Mutational analysis of a minibinder against a Brevibacillus collagen-like protein

The target was a collagen-like triple helix repeat-containing protein from Brevibacillus, possibly represented here by a single domain. The binder was a 71-residue helical minibinder.

Target sequence: GPTGPTGDTGPTGPTGDTGPTGPAGVFSPSYGFFELSKTMLISSNEAIPFDITGPSHGGISQSDATTIRVTQGGDYSICFLVTVNPIRALQPDYIEVGLTINNKEIPGFKTSTVTANTDSTGTIQISREAIVTIPSNSTLQLRNLLNNAFTINSSSVSGVIIKIIKLN

Starting binder sequence: GITKEELKKKAEEFVKELKKKIKFDPEKINAKSPEFKEIKKEVEKFADKYAKKAGVDESELEVTLILMVLN

The predicted pose of the binder on its target:
Amino acid sequence: GPTGPTGDTGPTGPTGDTGPTGPAGVFSPSYGFFELSKTMLISSNEAIPFDITGPSHGGISQSDATTIRVTQGGDYSICFLVTVNPIRALQPDYIEVGLTINNKEIPGFKTSTVTANTDSTGTIQISREAIVTIPSNSTLQLRNLLNNAFTINSSSVSGVIIKIIKLN
Amino acid sequence: GITKEELKKKAEEFVKELKKKIKFDPEKINAKSPEFKEIKKEVEKFADKYAKKAGVDESELEVTLILMVLN
Repeated sequence: GPTGPTGDTGPTGPTGDTGPTGPAGVFSPSYGFFELSKTMLISSNEAIPFDITGPSHGGISQSDATTIRVTQGGDYSICFLVTVNPIRALQPDYIEVGLTINNKEIPGFKTSTVTANTDSTGTIQISREAIVTIPSNSTLQLRNLLNNAFTINSSSVSGVIIKIIKLN
Repeated sequence: GITKEELKKKAEEFVKELKKKIKFDPEKINAKSPEFKEIKKEVEKFADKYAKKAGVDESELEVTLILMVLN
């Protein structure tokens, strides 16, 4: 069915903590969750947009349709999942999606799948999780890394999610 | 506005006419081909014109049309 309307932007979380660390194990957390709830084409080397902002706090926010801003430097656990339908005429052999930080690919923070020519005609889900060090005031994008095009399939649930959690 | 059935009829005629206008080789076309870029541009124009009238999501209509042209 059709995707639901873009959800309300939640209240802006407080500015991330800039002072000393609070009591051990209890201080200002930093996290974000973003979704793409529309079925749409992702063209060659395009960044994937997010049209739903989930819970976010501590300097993690969306600065434009495709860009997530991370103000606090540190180590982050990041997980993304992408639900796609291949476009056979535009898919040579692979679909590959990965995270960029400040417009640079993170080696190893990408995932790919072979588009089978035998019996795979439907939806494919691919995901990746990693711990990455992010410099202060960085931008993140999830991008189509190849010269192809594919469709995000959001027909049942959001076809793309990304979860970002600061570890330290 | 128009009904979803009217949209389907308009989309089928649009795809038929687009295939006459823009010739491409199914074995050679890819995401960088001028033909695909032109197909995408025409599909975006159609979806911009009709999606709201039919109460459907513009990006979903665009995807549907591209698949109808290329599949």

The site on the target comprised the segments K38 to L41, S43 to S44, N85 to Q91 and N147 to T151, which mix loop and strand with a short helix at R88 to L90. All structures and binding effects described here were computed, and none is an experimental finding. Each variant was made from, and compared with, the best design up to that point, called the working design.

Following A31T, the complex with the target was predicted to be less stable. Binder A31 lay in a loop and packed against target N148. The variant had no reliable pose, so its contacts could not be read, but a branched threonine may have fitted poorly where a methyl group had sat.

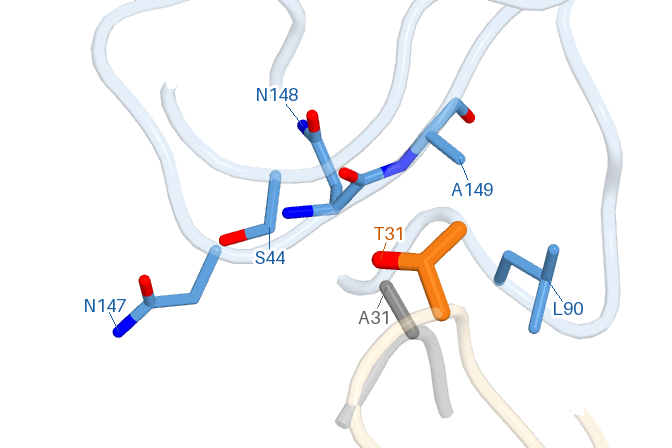
Binder A31T overlaid on the earlier pose near target S44, N148 and A149, with the old side chain gray, the new one orange and target residues blue. The close-ups each come from a single predicted structure, whose polar contacts are dashed; the description keeps to bonds found in a majority of the models.

The K40Y variant's predicted affinity fell below that of the working design. In helix 2, binder K40 had rested on target L41 and hydrogen-bonded to target S43. No dependable binding geometry emerged with tyrosine, whose rigid ring may have been unable to follow the path of the flexible lysine.

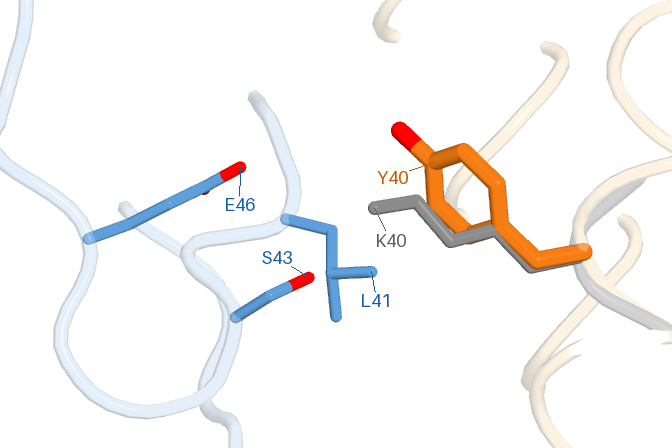
Binder K40Y overlaid on the earlier pose near target L41, S43 and E46.

For binding to the target, I29W+A31Y was predicted to be detrimental. In the binder loop, I29 had grazed target A89 and L90, while A31 lay against target N148. The variant could not be placed with confidence. The aromatic rings may have crowded the loop, although their separate effects were unknown.

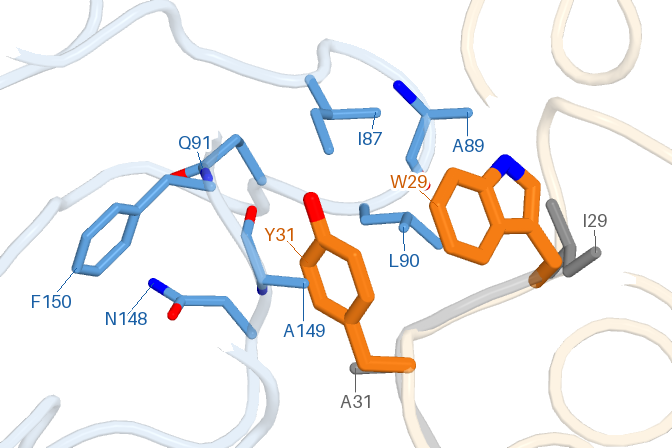
Binder I29W+A31Y overlaid on the earlier pose near target A89, L90 and N148.

The set A31I+F36L+S59E underperformed the working design in predicted binding. It altered the residue facing target N148, removed a helix 2 ring that packed on target L90, and replaced a helix 3 serine that bonded to the backbone of target T39 and touched M40. The pose became uncertain, and no single mutation could be blamed.

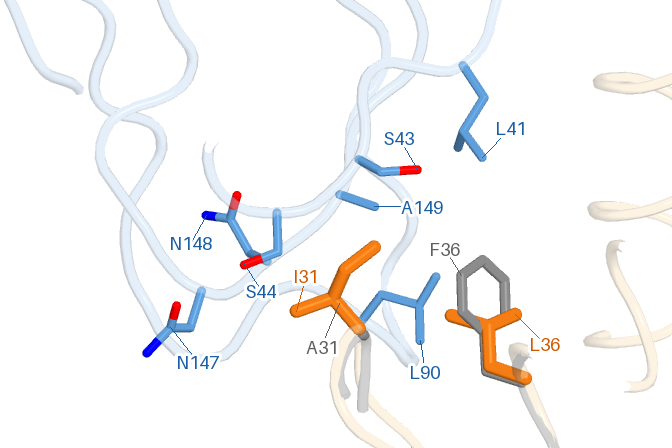
Binder A31I+F36L overlaid on the earlier pose near target L41, L90 and N148.

After D57Y+V63A, the modelled complex was less stable. Binder D57 had only brushed target K38, whereas V63, in helix 3, sat among target T39, M40, L41 and T151. The variant lacked a trustworthy pose. Shortening valine plausibly left a gap in that patch, though the tyrosine may also have contributed.

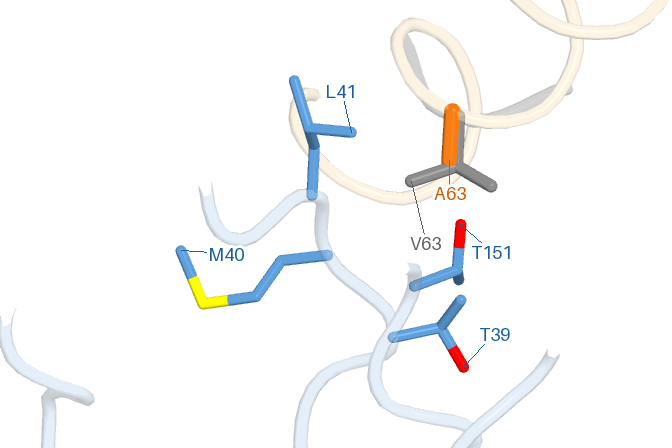
Binder V63A overlaid on the earlier pose near target T39, M40, L41 and T151.

The A31D+K32R+K40R variant's predicted affinity rose far above that of the working design. Where alanine had only packed on target N148, D31 hydrogen-bonded to the side chain of target S44 and the backbones of S44 and A149. It also bonded to N148 through its own backbone and packed on N148 and A149. Binder R32 turned the lysine's packing against target N147 into hydrogen bonds with its side chain and backbone. Binder R40 kept the bond to target S43 but no longer packed on L41. Elsewhere, binder L67 gained contact with target I87, and binder L70 left target L90.

A short carboxylate accepts hydrogen bonds from hydroxyl and backbone amide groups, and arginine donates them, so the pair probably suited these polar target loops. The individual shares of the gain were not resolved. This variant became the working design.

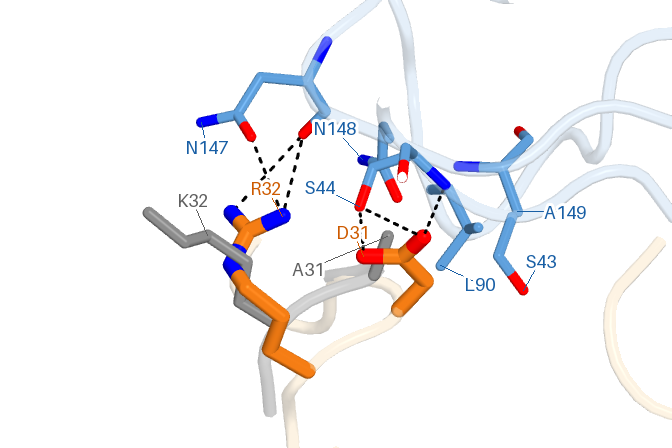
Binder A31D+K32R with target S44, N147, N148 and A149.

For target binding, F36L was predicted to be strongly detrimental. Binder F36 had packed from helix 2 onto target L90, and with leucine no convincing pose was found. Because leucine is also hydrophobic, this lone mutation suggested that the size or flat face of the ring mattered.

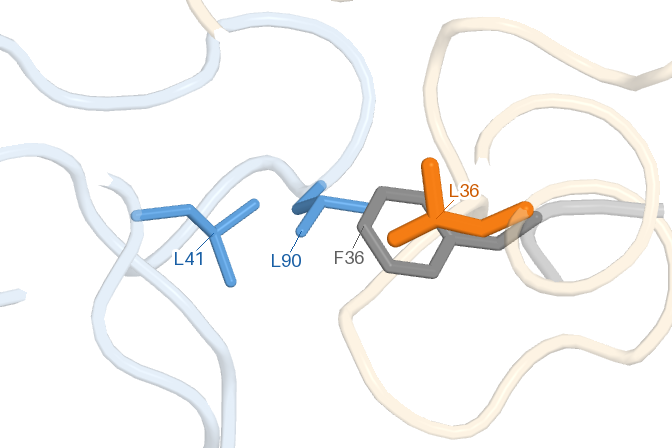
Binder F36L overlaid on the earlier pose near target L41 and L90.

D31S+D57T fell far short of the working design in computed binding. The pair removed the carboxylate bonded to target S44 and A149 and changed a binder loop residue that hardly reached target K38. The binder's placement became unreliable. The former contacts pointed to position 31 as the likelier cause, but this variant alone could not establish that.

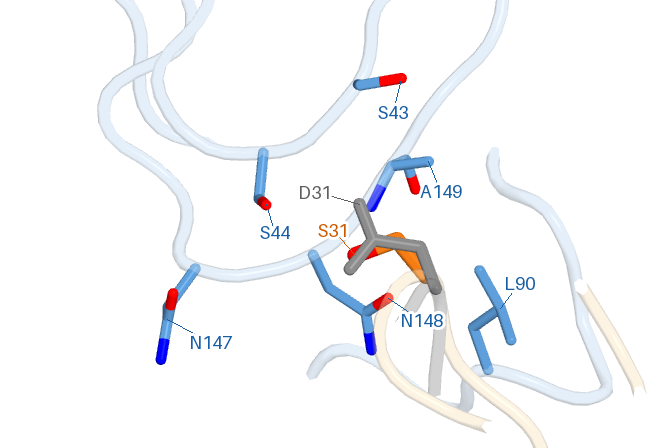
Binder D31S overlaid on the earlier pose near target S44, N148 and A149.

Following D31A+E60K, the complex was predicted to be much less stable. Alanine could not supply the aspartate's side-chain bonds to target S44 and A149, and lysine reversed the charge of a helix 3 residue that lay on target T39. No well-defined pose remained. The starting design had been posed with A31, so the alanine alone did not clearly explain this.

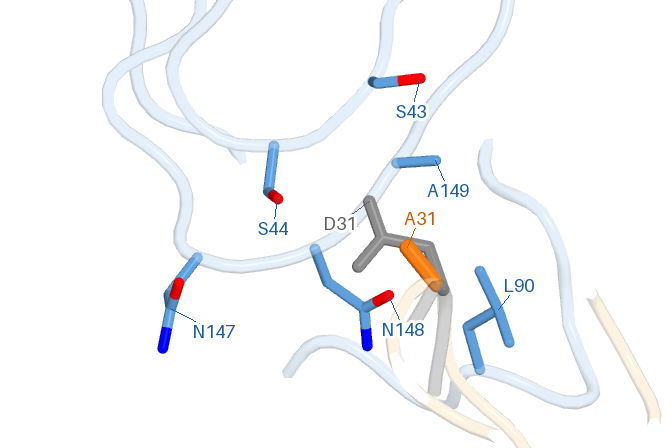
Binder D31A overlaid on the earlier pose near target S44, N148 and A149.

The D31E+R32M variant's modelled affinity dropped below that of the working design. Binder E31 kept a bond to the backbone of target S44, bonded to S43 and packed on both serines, but lost N148 and A149. Binder M32 made no lasting contact where arginine had bonded to target N147. Other binder contacts appeared: R40 with target L41, L70 with target L90, and N71 with the backbone of target P86. These apparently did not make up for releasing the N147 to A149 loop.

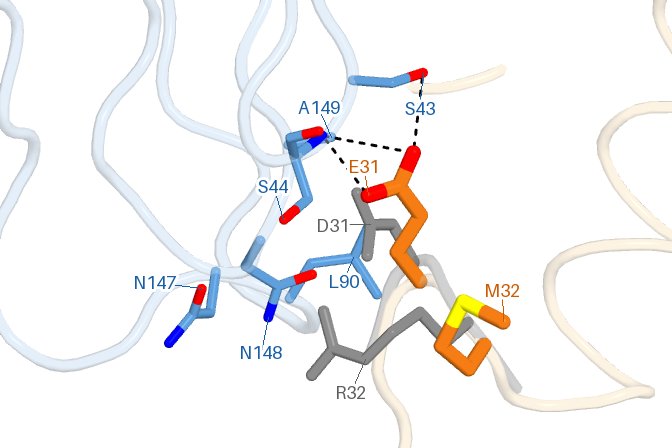
Binder D31E+R32M with target S43, S44, N147 and N148.

For binding, N30M+D57E+E60D was predicted to be unfavorable. Binder M30 packed on target N147 and N148, whereas asparagine had only skimmed L90 and N148. Position 57 stayed marginal to target K38, and the shorter D60 largely withdrew from target T39. Meanwhile binder D31 and R32 lost their bonds to the backbones of target A149 and N147, respectively. The added packing may have come at the expense of neighboring hydrogen bonds.

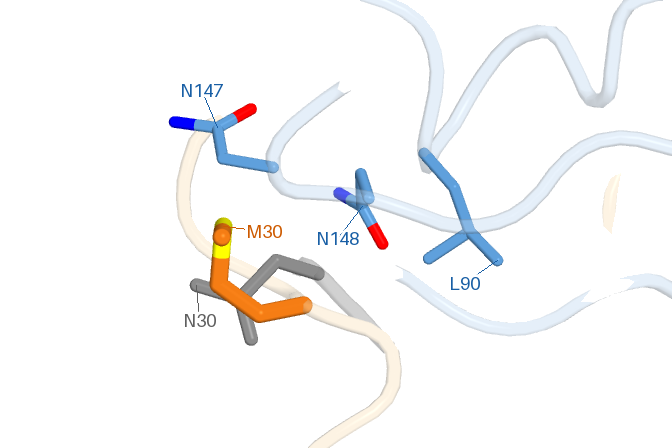
Binder N30M with target L90, N147 and N148.

D31S alone greatly underperformed the working design in predicted binding. With the aspartate's network around target S44, N148 and A149 disturbed, the variant had no credible pose. Serine is polar but shorter and uncharged, and probably could not bridge the target loops. This mutation was thus sufficient for a loss like that seen with D31S+D57T.

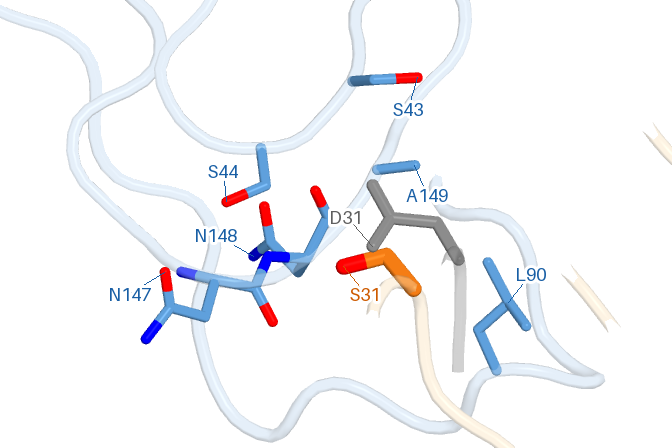
Binder D31S with target S44, N148 and A149.

With I66M, the modelled complex was about equally stable. In helix 3, binder I66 had made only glancing contact with target L41 and I87. The longer methionine packed on L41, but binder I29 lost its packing on target L90. These changes may have offset each other, and the mutation was not kept.

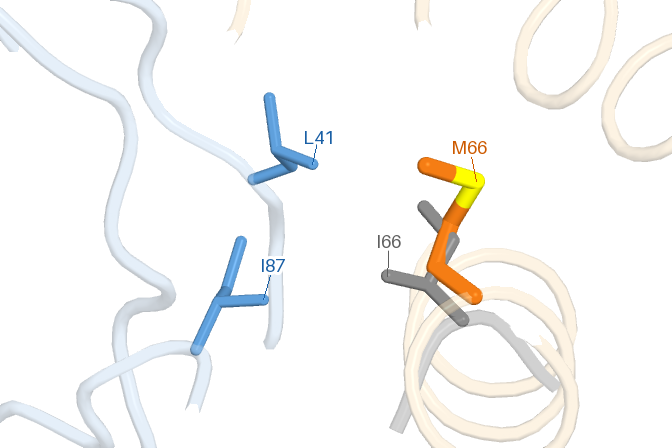
Binder I66M with target L41 and I87.

The E60R variant's predicted affinity rose above that of the working design. Binder E60 had packed on target T39, and arginine retained that contact while extending to target S155. Its greater reach may have helped, although no new hydrogen bond or salt bridge accounted for the gain. E60R was carried forward.

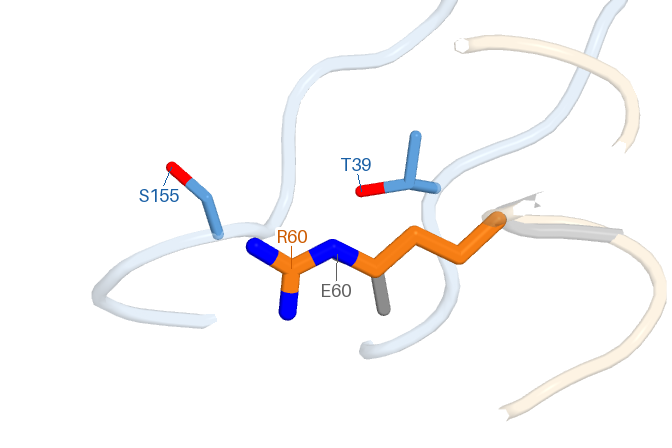
Binder E60R with target T39 and S155.

For binding to the target, P26A+D31E+R32K was predicted to be highly detrimental. Binder A26 still grazed target A89 but lost the proline's light touch on Q91. Binder E31 again settled against target S43 and S44, bonding to the S44 backbone and leaving N148 and A149. Binder K32 held no persistent contact, whereas arginine had by then bonded to both target S44 and N147. Preserving the charges at positions 31 and 32 therefore did not preserve the network, suggesting that side-chain geometry mattered, though P26A may have added to the loss.

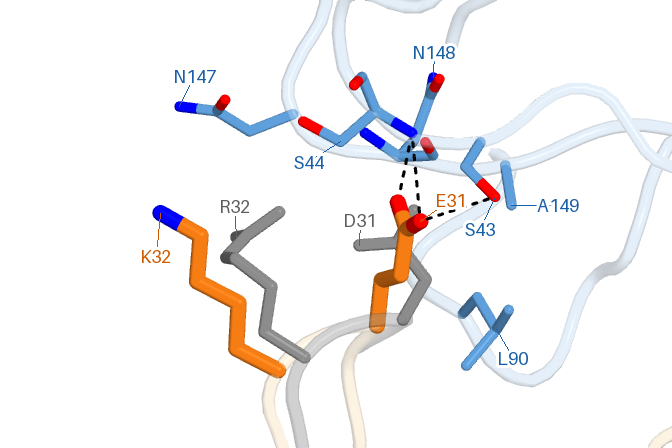
Binder D31E+R32K with target S43, S44, N147 and N148.

R40K+L67W+L70P ranked far below the working design in predicted binding. Binder R40 had bonded to target S43, and binder L67 had packed on target N85 and I87. Binder L70 had packed on target I87 and A89 and shared a backbone hydrogen bond with A89. The variant's pose was unresolved. Tryptophan could crowd this surface, and proline, lacking an amide hydrogen, could distort the end of helix 3. Lysine seemed a less likely cause, having bonded to S43 in the starting design.

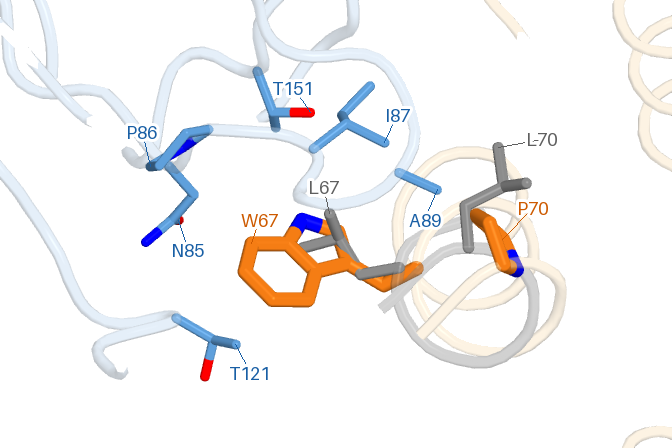
Binder L67W+L70P with target N85, I87 and A89.

Following K8E+I29L, the complex was predicted to be more stable. Binder position 8, in helix 1, had no sustained target contact before or after. Binder L29 packed on target A89 and L90 as isoleucine had, and the backbone of binder P26 gained a hydrogen bond to target Q91. Leucine's different branching may have let the loop settle, but an indirect effect of the charge reversal could not be excluded. Both mutations entered the working design.

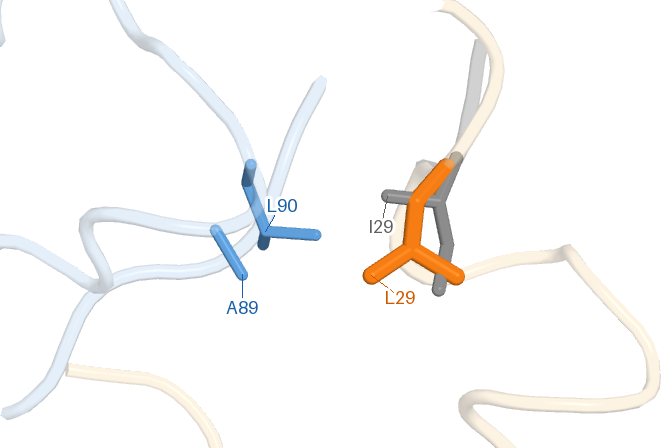
Binder I29L with target A89 and L90.

The R32S+N71Q variant's computed affinity sank far below that of the working design. Binder R32 had bonded to target S44 and N147, while the C-terminal N71 had packed on target R88 and bonded to its backbone. The variant could not be positioned reliably. Serine probably lacked the arginine's reach and the longer glutamine may have misplaced its amide, but the effects were not separable.

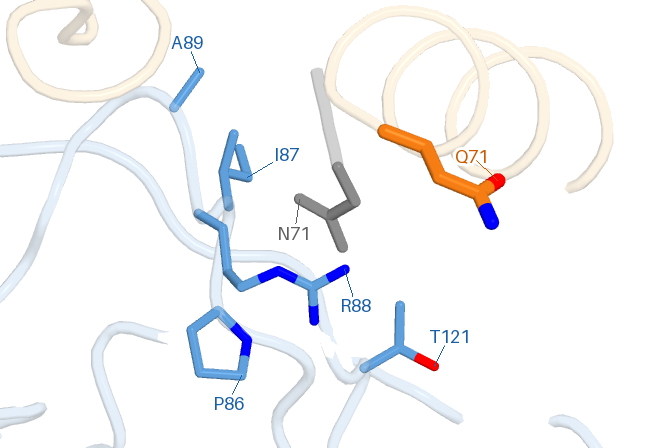
Binder N71Q overlaid on the earlier pose near target I87, R88 and A89.

The best design overall carried K8E+I29L+A31D+K32R+K40R+E60R. It had a confidently modelled interface and was predicted to bind far better than the starting design.

Final binder sequence: GITKEELEKKAEEFVKELKKKIKFDPEKLNDRSPEFKEIRKEVEKFADKYAKKAGVDESRLEVTLILMVLN

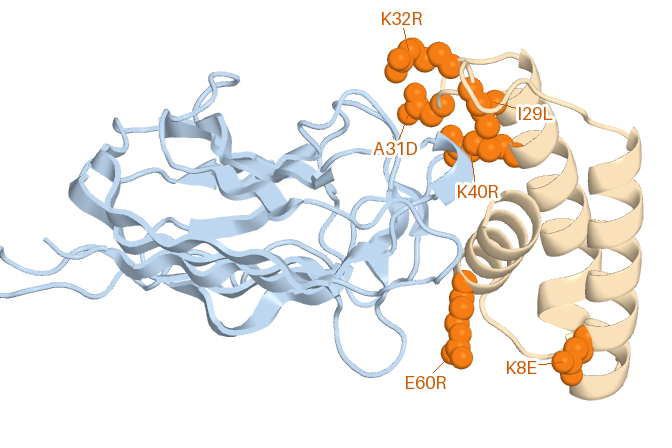
The final complex, with the target pale blue, the binder pale orange and side chains differing from the start as orange spheres.

Taken together, the predictions favored precise polar contacts beside a hydrophobic patch. Target S44 and N147 to A149 were best served by aspartate at binder position 31 and arginine at 32, with R40 bonding to target S43. Target L41, I87, A89 and L90 favored nonpolar partners, chiefly the ring of binder F36, accompanied by F24, L29, L67 and L70. Around target T39, M40 and T151, the preferred design used a small hydroxyl at binder position 59, a long arginine at 60 and valine at 63. Binder P26, L70 and N71 added hydrogen bonds along target R88 to Q91.

The clearest mutations to avoid, each tested alone, were D31S, F36L, A31T and K40Y. Evidence from combined mutations also argued, less firmly, against lengthening D31, replacing R32, shrinking V63, and introducing large rings at 29, 31 or 67 or proline at 70. Extra packing did not by itself improve predicted binding, and the predictions favored keeping the hydrogen bonds of binder D31 and R32 intact.